# Shaping a minibinder for enterobactin synthase component D

The target is enterobactin synthase component D from Rhodobacterales, or possibly one domain of it: MMQPASSVMLGLALLRPLLGAEVAVAATDPRSAGNRALPEEADELPRATVKRRRDFAAGRVAAHRAMRGLGGPVGPVRIGSDRAPVWPEGLTGSISHCETACLAAVARSDRVRALGVDVEEDAGLETDLVATICSETERAWLSGLARAQAGRMARLIFSAKECAYKCQYGQSRTLFGFEMLEISPDLSTGRFEARFAAAVPPFAAGTRLAGRFAIGAGLIVTAMSLPA

The starting binder has 79 residues: MLSEEELEELQSQNEQQKELFQEMYNSYKEHPDEYSDKFFDEVFEFLIKFYEKQGDKEALEELYIVIKQINEVRENKKK

Predicted starting complex, target first:
Amino acid sequence: MMQPASSVMLGLALLRPLLGAEVAVAATDPRSAGNRALPEEADELPRATVKRRRDFAAGRVAAHRAMRGLGGPVGPVRIGSDRAPVWPEGLTGSISHCETACLAAVARSDRVRALGVDVEEDAGLETDLVATICSETERAWLSGLARAQAGRMARLIFSAKECAYKCQYGQSRTLFGFEMLEISPDLSTGRFEARFAAAVPPFAAGTRLAGRFAIGAGLIVTAMSLPA
Amino acid sequence: MLSEEELEELQSQNEQQKELFQEMYNSYKEHPDEYSDKFFDEVFEFLIKFYEKQGDKEALEELYIVIKQINEVRENKKK
């Protein structure tokens, strides 16, 4: 099990290189009891388990740290009726967590149109989920890999889809499933593309969004930004 | 032939990378028991490969400085 200081530093080390200097990044450990959401944020959390409250607080603290990295001020990140985070005016961002790390990326909305971040444990995707999450094209790509690597690359595809979905959601405001995005990873460069399988306004069918990923020391991190 | 904006972005990215490397060093000094040798081996391996593929010689030079600094602290603690 990863220790608290090293899990925060691992998350930062994997995420920082994936995003430009205009994006502030921060990490917290969701296992820490010391993370506290703002009162305005906590009031929006109904009968949540202790674990859910800790995960939520860790994510919000990471977001607040990133806001301070932009020069402040820190404001509440509320939950919208669609369950997406609502960022303070003039800011855009993304939050993600796994068991050992929470990551946040925040930027001024006049510099960055949208952000997506995802963090996963570096473990094989459950075999019974591959057909649900990965397209035929993606599964064909996976079939050319050794079995252990294929499972982990399926997890990378899942992470990239979560990352791209979150990044574009503020633009389309459309719920869609895994089939809407085709992921093409480039393992040699740490880049991926997410391609729209059909039109999701304002995105035309075939539109490609570019993202980056890092894998190390038990984590997979994906990140994406859309320019202003 | 980089534009003025592109040159400023490169300089800002180098400063962000230096901040990250300095935070790693400071975190280790303050919390050495929370770091394993495996952490450093895997994180440094990732960063070295990443910046090598980017062709970012400045980031690699800064990274090797931090690696040396951390290793010196580790050597001194064994004494």

The site combines a helical stretch of the target, carrying M9, L10, L12, A13, L14, R16 and P17, with nearby strands and loops that include S188, T189, R212, A214 and A217. The binder meets it with helices 1 and 2 and the loop between them. All structures and binding effects here are computed, not measured. Each design is made from the best one so far, called the incumbent.

## 1. F39P/K53R

In binder helix 2, F39 rests on target S6, M9 and L10, while K53 hydrogen-bonds to the backbone of target S188. What does F39P/K53R do?

Computed binding goes up sharply, and this design becomes the incumbent. P39 sits against target A217, R53 keeps the hydrogen bond and adds target T189, and binder F40 takes over M9 and L10. Proline may suit the start of the helix, but neither edit can be credited alone.

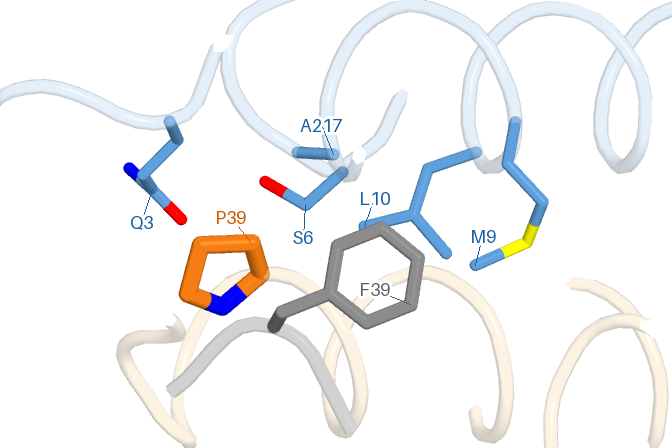
F39P near target S6, M9, L10 and A217, with the old side chain gray, the new one orange and target residues blue. Throughout, dashed lines are the polar contacts of just the one model drawn; the text goes by what most predictions agree on, which may be fewer bonds.

## 2. L47V/F50L/R53H

Further along helix 2, L47 and F50 share target P17, F50 also meets R212, and R53 holds S188 and T189. How do the smaller side chains of L47V/F50L/R53H fare?

The design is far inferior by the score and is dropped. No reliable binding arrangement emerges, perhaps because three neighboring contacts lose reach at once.

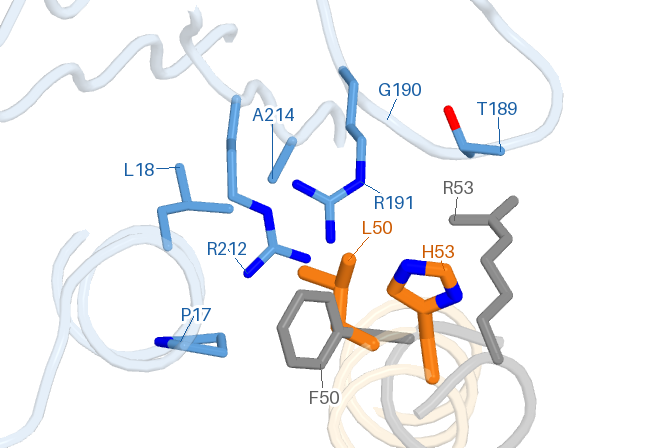
F50L/R53H with target P17, T189, R212 and A214.

## 3. S36V/P39L

Binder loop residue S36 has no lasting target contact, and P39 touches target A217. What follows from S36V/P39L?

Computed binding goes down steeply, so the incumbent stays. L39 still meets A217 and V36 grazes target S6, but binder Y35 loses S6 and F40 loses M9. Proline's value may lie in positioning its neighbors, although S36V could also be responsible.

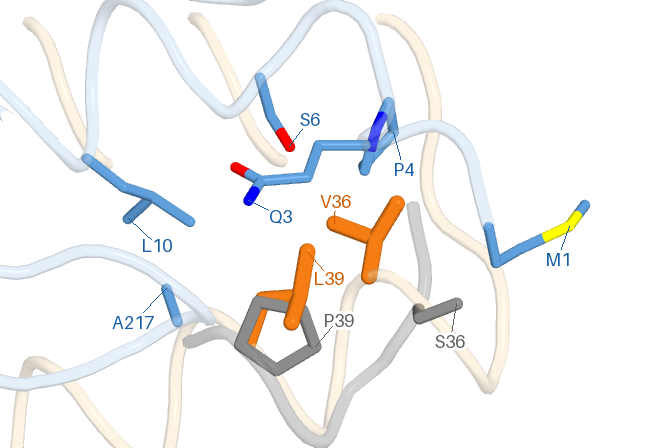
S36V/P39L with target S6, L10 and A217.

## 4. Q17M/F40M

Q17 in helix 1 makes no consistent contact, whereas F40 in helix 2 covers target M9 and L10. Where does Q17M/F40M lead?

The pair is expected to enhance affinity, and both edits carry forward. M17 has no steady partner and M40 only brushes L10, so their own contacts do not explain the gain. The benefit may be indirect: binder Q16, E23 and H31 gain contact with target A21, M9 and A5, respectively.

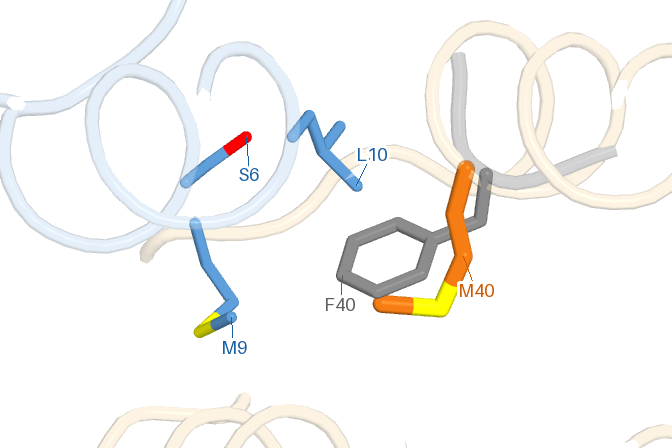
F40M with target S6, M9 and L10.

## 5. F21L/S27D/N76E

In helix 1, S27 touches target M9. Neither F21 in that helix nor N76 in helix 3 steadily engages the target. What comes of F21L/S27D/N76E?

This design is superior by the score and becomes the incumbent. None of the new residues holds a target contact, but binder M17 and L47 now meet target P17, and Q16 settles against R16, while a few other contacts lapse. A subtle reseating of the helices may account for the gain.

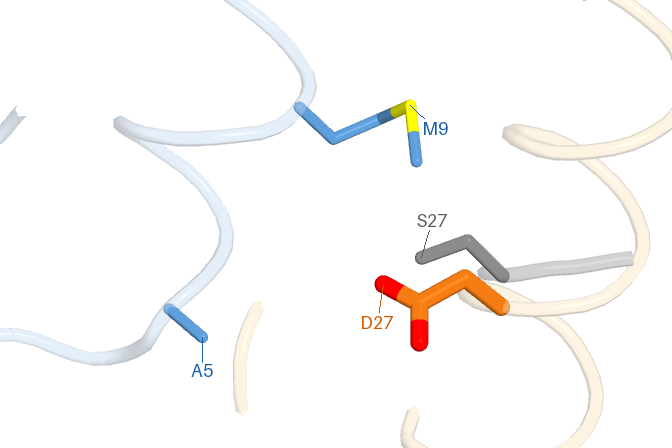
S27D with target A5 and M9.

## 6. E34L/F46M

Binder loop residue E34 touches target P4 and hydrogen-bonds through its backbone to S6. F46 in helix 2 lies against target L14, P17 and A214. How does E34L/F46M compare?

A large drop in computed binding leaves the incumbent in place. L34 keeps the hydrogen bond but moves to target A5, and M46 loses P17. A flexible methionine may fill this nonpolar patch less well than a ring.

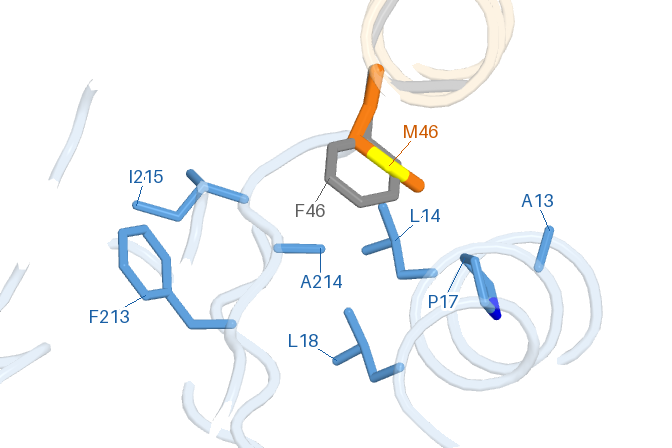
F46M with target L14, P17 and A214.

## 7. E23M/E42Y/F50N

E23 in helix 1 grazes target M9. In helix 2, E42 meets target G216 and hydrogen-bonds to the A217 backbone, while F50 spans P17 and R212. What happens with E23M/E42Y/F50N?

The edits are expected to reduce affinity and are not kept. The binder docks differently, with M23 on target M2 and A217, Y42 on L12, A13 and R16, and N50 disengaged. Losing two helix 2 anchors plausibly undermines the earlier arrangement.

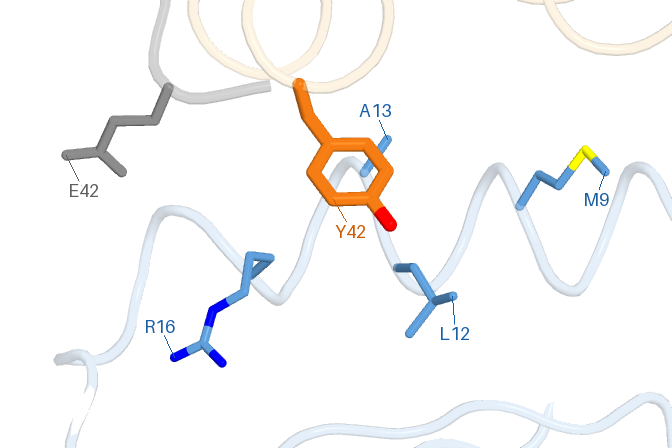
E42Y with target M9, L12, A13 and R16, the old binder overlaid on the new pose.

## 8. V43L/R53E

V43 in helix 2 contacts target L10 and L14, and R53 holds the target's S188–T189 loop. What is the effect of V43L/R53E, which adds bulk and reverses a charge?

Computed binding is essentially unchanged, and the incumbent stays. L43 adds target A13, while E53 keeps T189 but loses the S188 bond. Binder K49 gains a hydrogen bond to the target's L187 backbone, and several contacts with P17 disappear. Gains and losses may cancel.

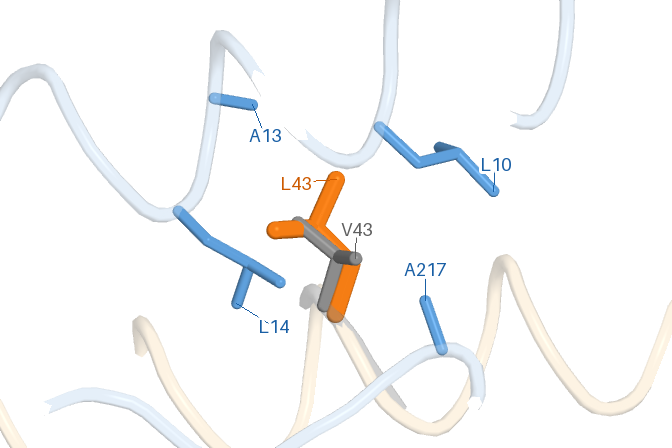
V43L with target L10, A13, L14 and A217.

## 9. Q16I/E23V/F50Q

Q16 in helix 1 hydrogen-bonds to target R16 and the A21 backbone. Binder E23 skims target M9, and F50 covers P17 and R212. How does Q16I/E23V/F50Q turn out?

By the score it is far inferior, so it is set aside. I16 and Q50 lose steady contact, and V23 only brushes target M9 and L10. Isoleucine cannot make glutamine's side-chain hydrogen bonds, which probably compounds the loss of the ring at 50.

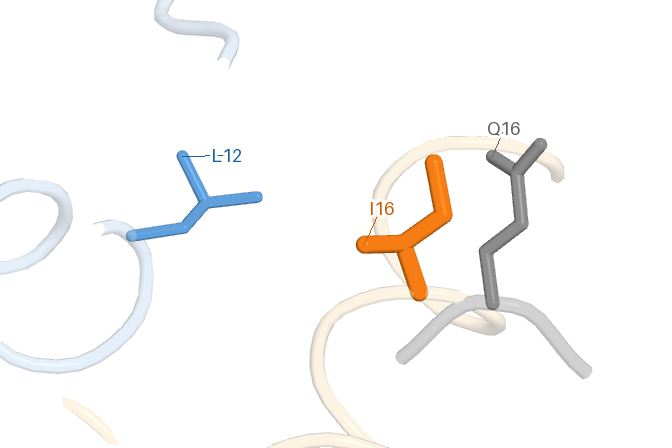
Q16I with target L12, the old binder overlaid on the new pose.

## 10. L20R/R53E

L20 in helix 1 nestles among target L12, A13 and R16, while binder R53 engages S188 and T189. What does L20R/R53E bring?

Computed binding goes down heavily, and the design is discarded. It has no dependable placement on the target. Since R53E is tolerated alongside V43L, the likelier cause is L20R, which puts a positive charge in a largely nonpolar spot beside target R16.

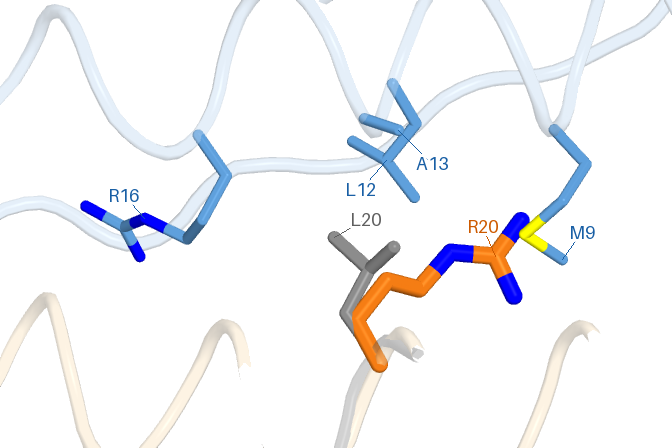
L20R with target M9, L12, A13 and R16, the variant overlaid on the earlier design's pose.

## 11. E34D/F50E/R53E

Binder E34 meets target P4 and S6, F50 lies on P17 and R212, and R53 reaches S188 and T189. How do the acidic replacements E34D/F50E/R53E perform?

They are expected to reduce affinity greatly, and none is kept. D34 retains the S6 bond and shifts to target A5, while E53 scarcely reaches S188. E50 stays on P17 and forms a salt bridge with R212. That charge pairing apparently cannot offset the combined losses.

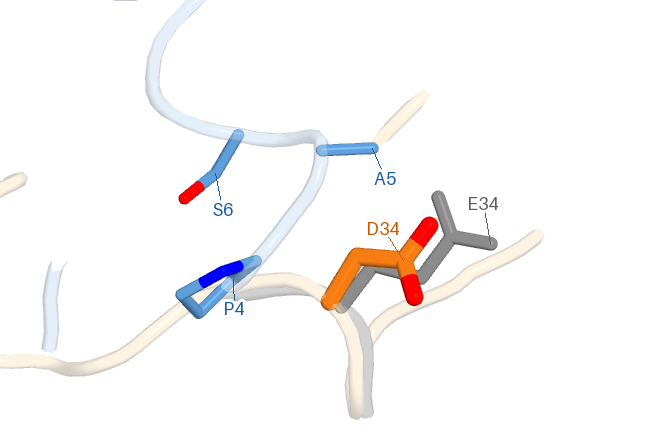
E34D with target P4, A5 and S6.

## 12. E23A/E34T

Binder E23 lightly touches target M9, and E34 sits by P4 and S6. What if E23A/E34T removes both charges?

The incumbent stays, as computed binding goes far down. A23 still skims M9, and T34 keeps the S6 bond while trading P4 for target Q3. These small contact changes do not explain so large a loss.

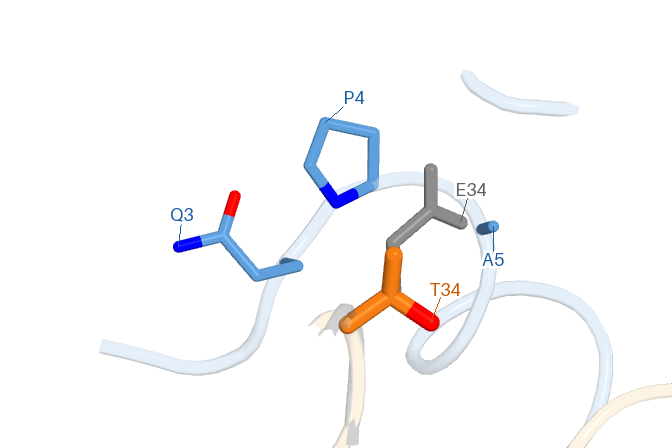
E34T with target Q3, P4 and A5.

## 13. L20Q/E23M

In helix 1, L20 fits against target L12, A13 and R16, with E23 at the edge of M9. What results from L20Q/E23M?

This design is much inferior by the score and goes no further. The binder relocates: Q20 touches target A214 and hydrogen-bonds to the I215 backbone, while M23 meets S188, T189 and G190. As with arginine, a polar residue at 20 seems unable to hold leucine's place.

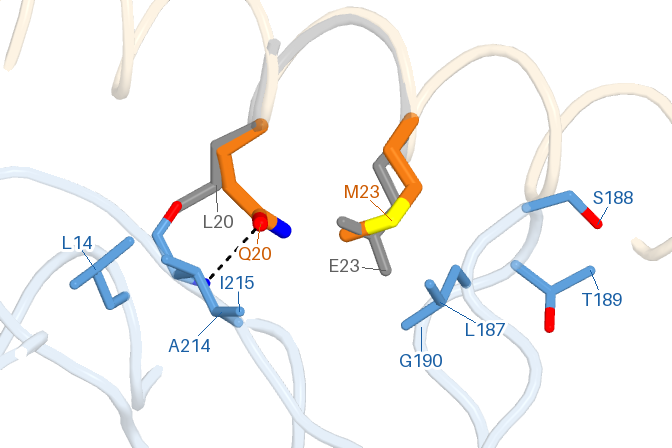
L20Q/E23M with target S188, T189, G190, A214 and I215, the old binder overlaid on the new pose.

## 14. E34Q/L47Q/R53D

Binder E34 contacts target P4 and S6, L47 leans on P17, and R53 holds S188 and T189. Where does E34Q/L47Q/R53D land?

It is expected to reduce affinity substantially, so the incumbent stands. The binder shifts, leaving Q34 grazing target Q3, Q47 grazing A13 and D53 without a steady partner. Weakening both the loop and helix 2 contacts probably lets it slide.

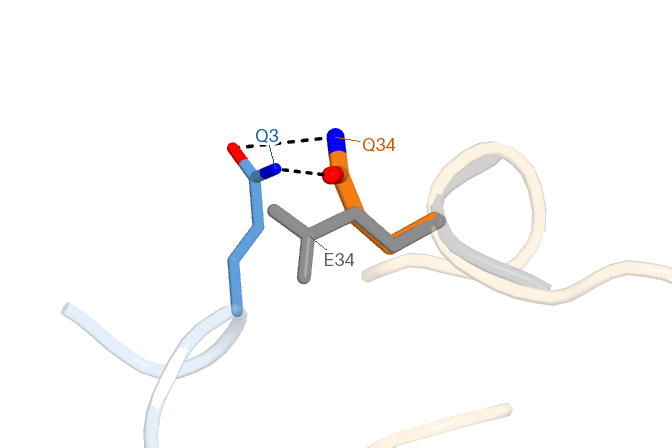
E34Q with target Q3, the old binder overlaid on the new pose.

## 15. E34K/F46M

Binder E34 lies beside target P4 and S6, and F46 bridges L14, P17 and A214. What does E34K/F46M change?

Computed binding goes down markedly, and neither edit is retained. K34 forms a backbone-to-backbone hydrogen bond with target S7, and M46 again misses P17. The repeat suggests that the ring matters, but both designs with M46 also replace E34.

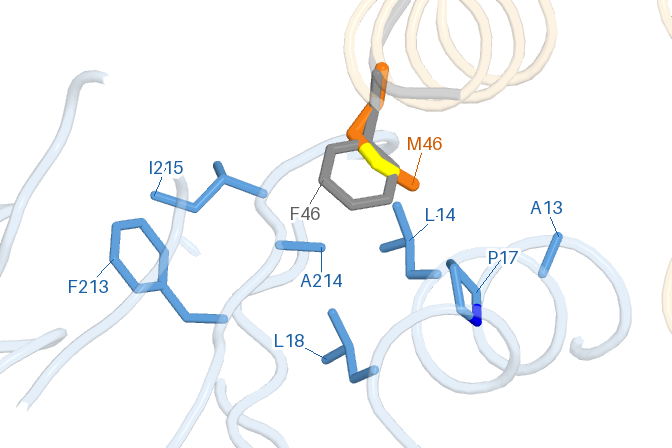
F46M with target A13, L14, P17 and A214.

## 16. S12A/L20P

In helix 1, S12 just reaches target A21, while L20 contacts L12, A13 and R16. How does S12A/L20P fare?

It is far inferior to the incumbent by the score and is dropped. No convincing complex is predicted. Proline at 20 probably both removes leucine's packing and distorts the helix, since it lacks the backbone hydrogen-bond donor needed mid-helix.

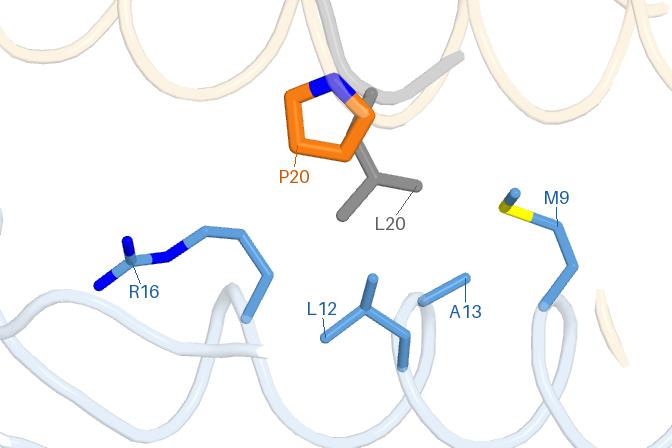
L20P with target M9, L12, A13 and R16, the variant overlaid on the earlier design's pose.

## What this target asks of a binder

Design 5 is the best overall, with computed binding far above that of the start. It carries Q17M/F21L/S27D/F39P/F40M/K53R/N76E.

Its sequence is: MLSEEELEELQSQNEQMKELLQEMYNDYKEHPDEYSDKPMDEVFEFLIKFYERQGDKEALEELYIVIKQINEVREEKKK

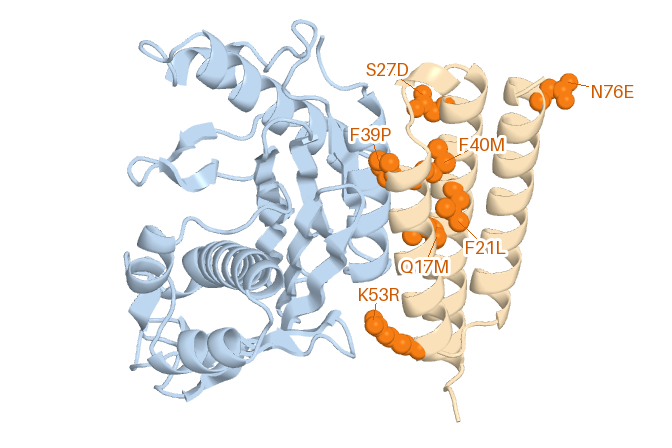
The final complex, with the target pale blue, the binder pale orange and side chains that differ from the start as orange spheres.

Every design combines edits, so preferences at single positions remain inferences. The predictions favor a nonpolar binder face along the target helix: leucine at 20 against L12, A13 and R16, valine or perhaps leucine at 43 against L10 and L14, and leucine at 47 on P17. They also favor phenylalanines at 46 and 50, which link target P17 to A214 and R212.

Around that face, they favor side chains that hydrogen-bond to the target backbone: binder Q16 to A21, E42 to A217 and R53 to S188, though the last is replaceable in one combination. Proline fits at 39, near the start of helix 2. E23 and E34 are safest retained, since every design replacing either has lower computed binding, for reasons the contacts leave unclear.

The predictions argue against polar residues or proline at 20, smaller or polar replacements at 47 and 50, and giving up the ring at 46.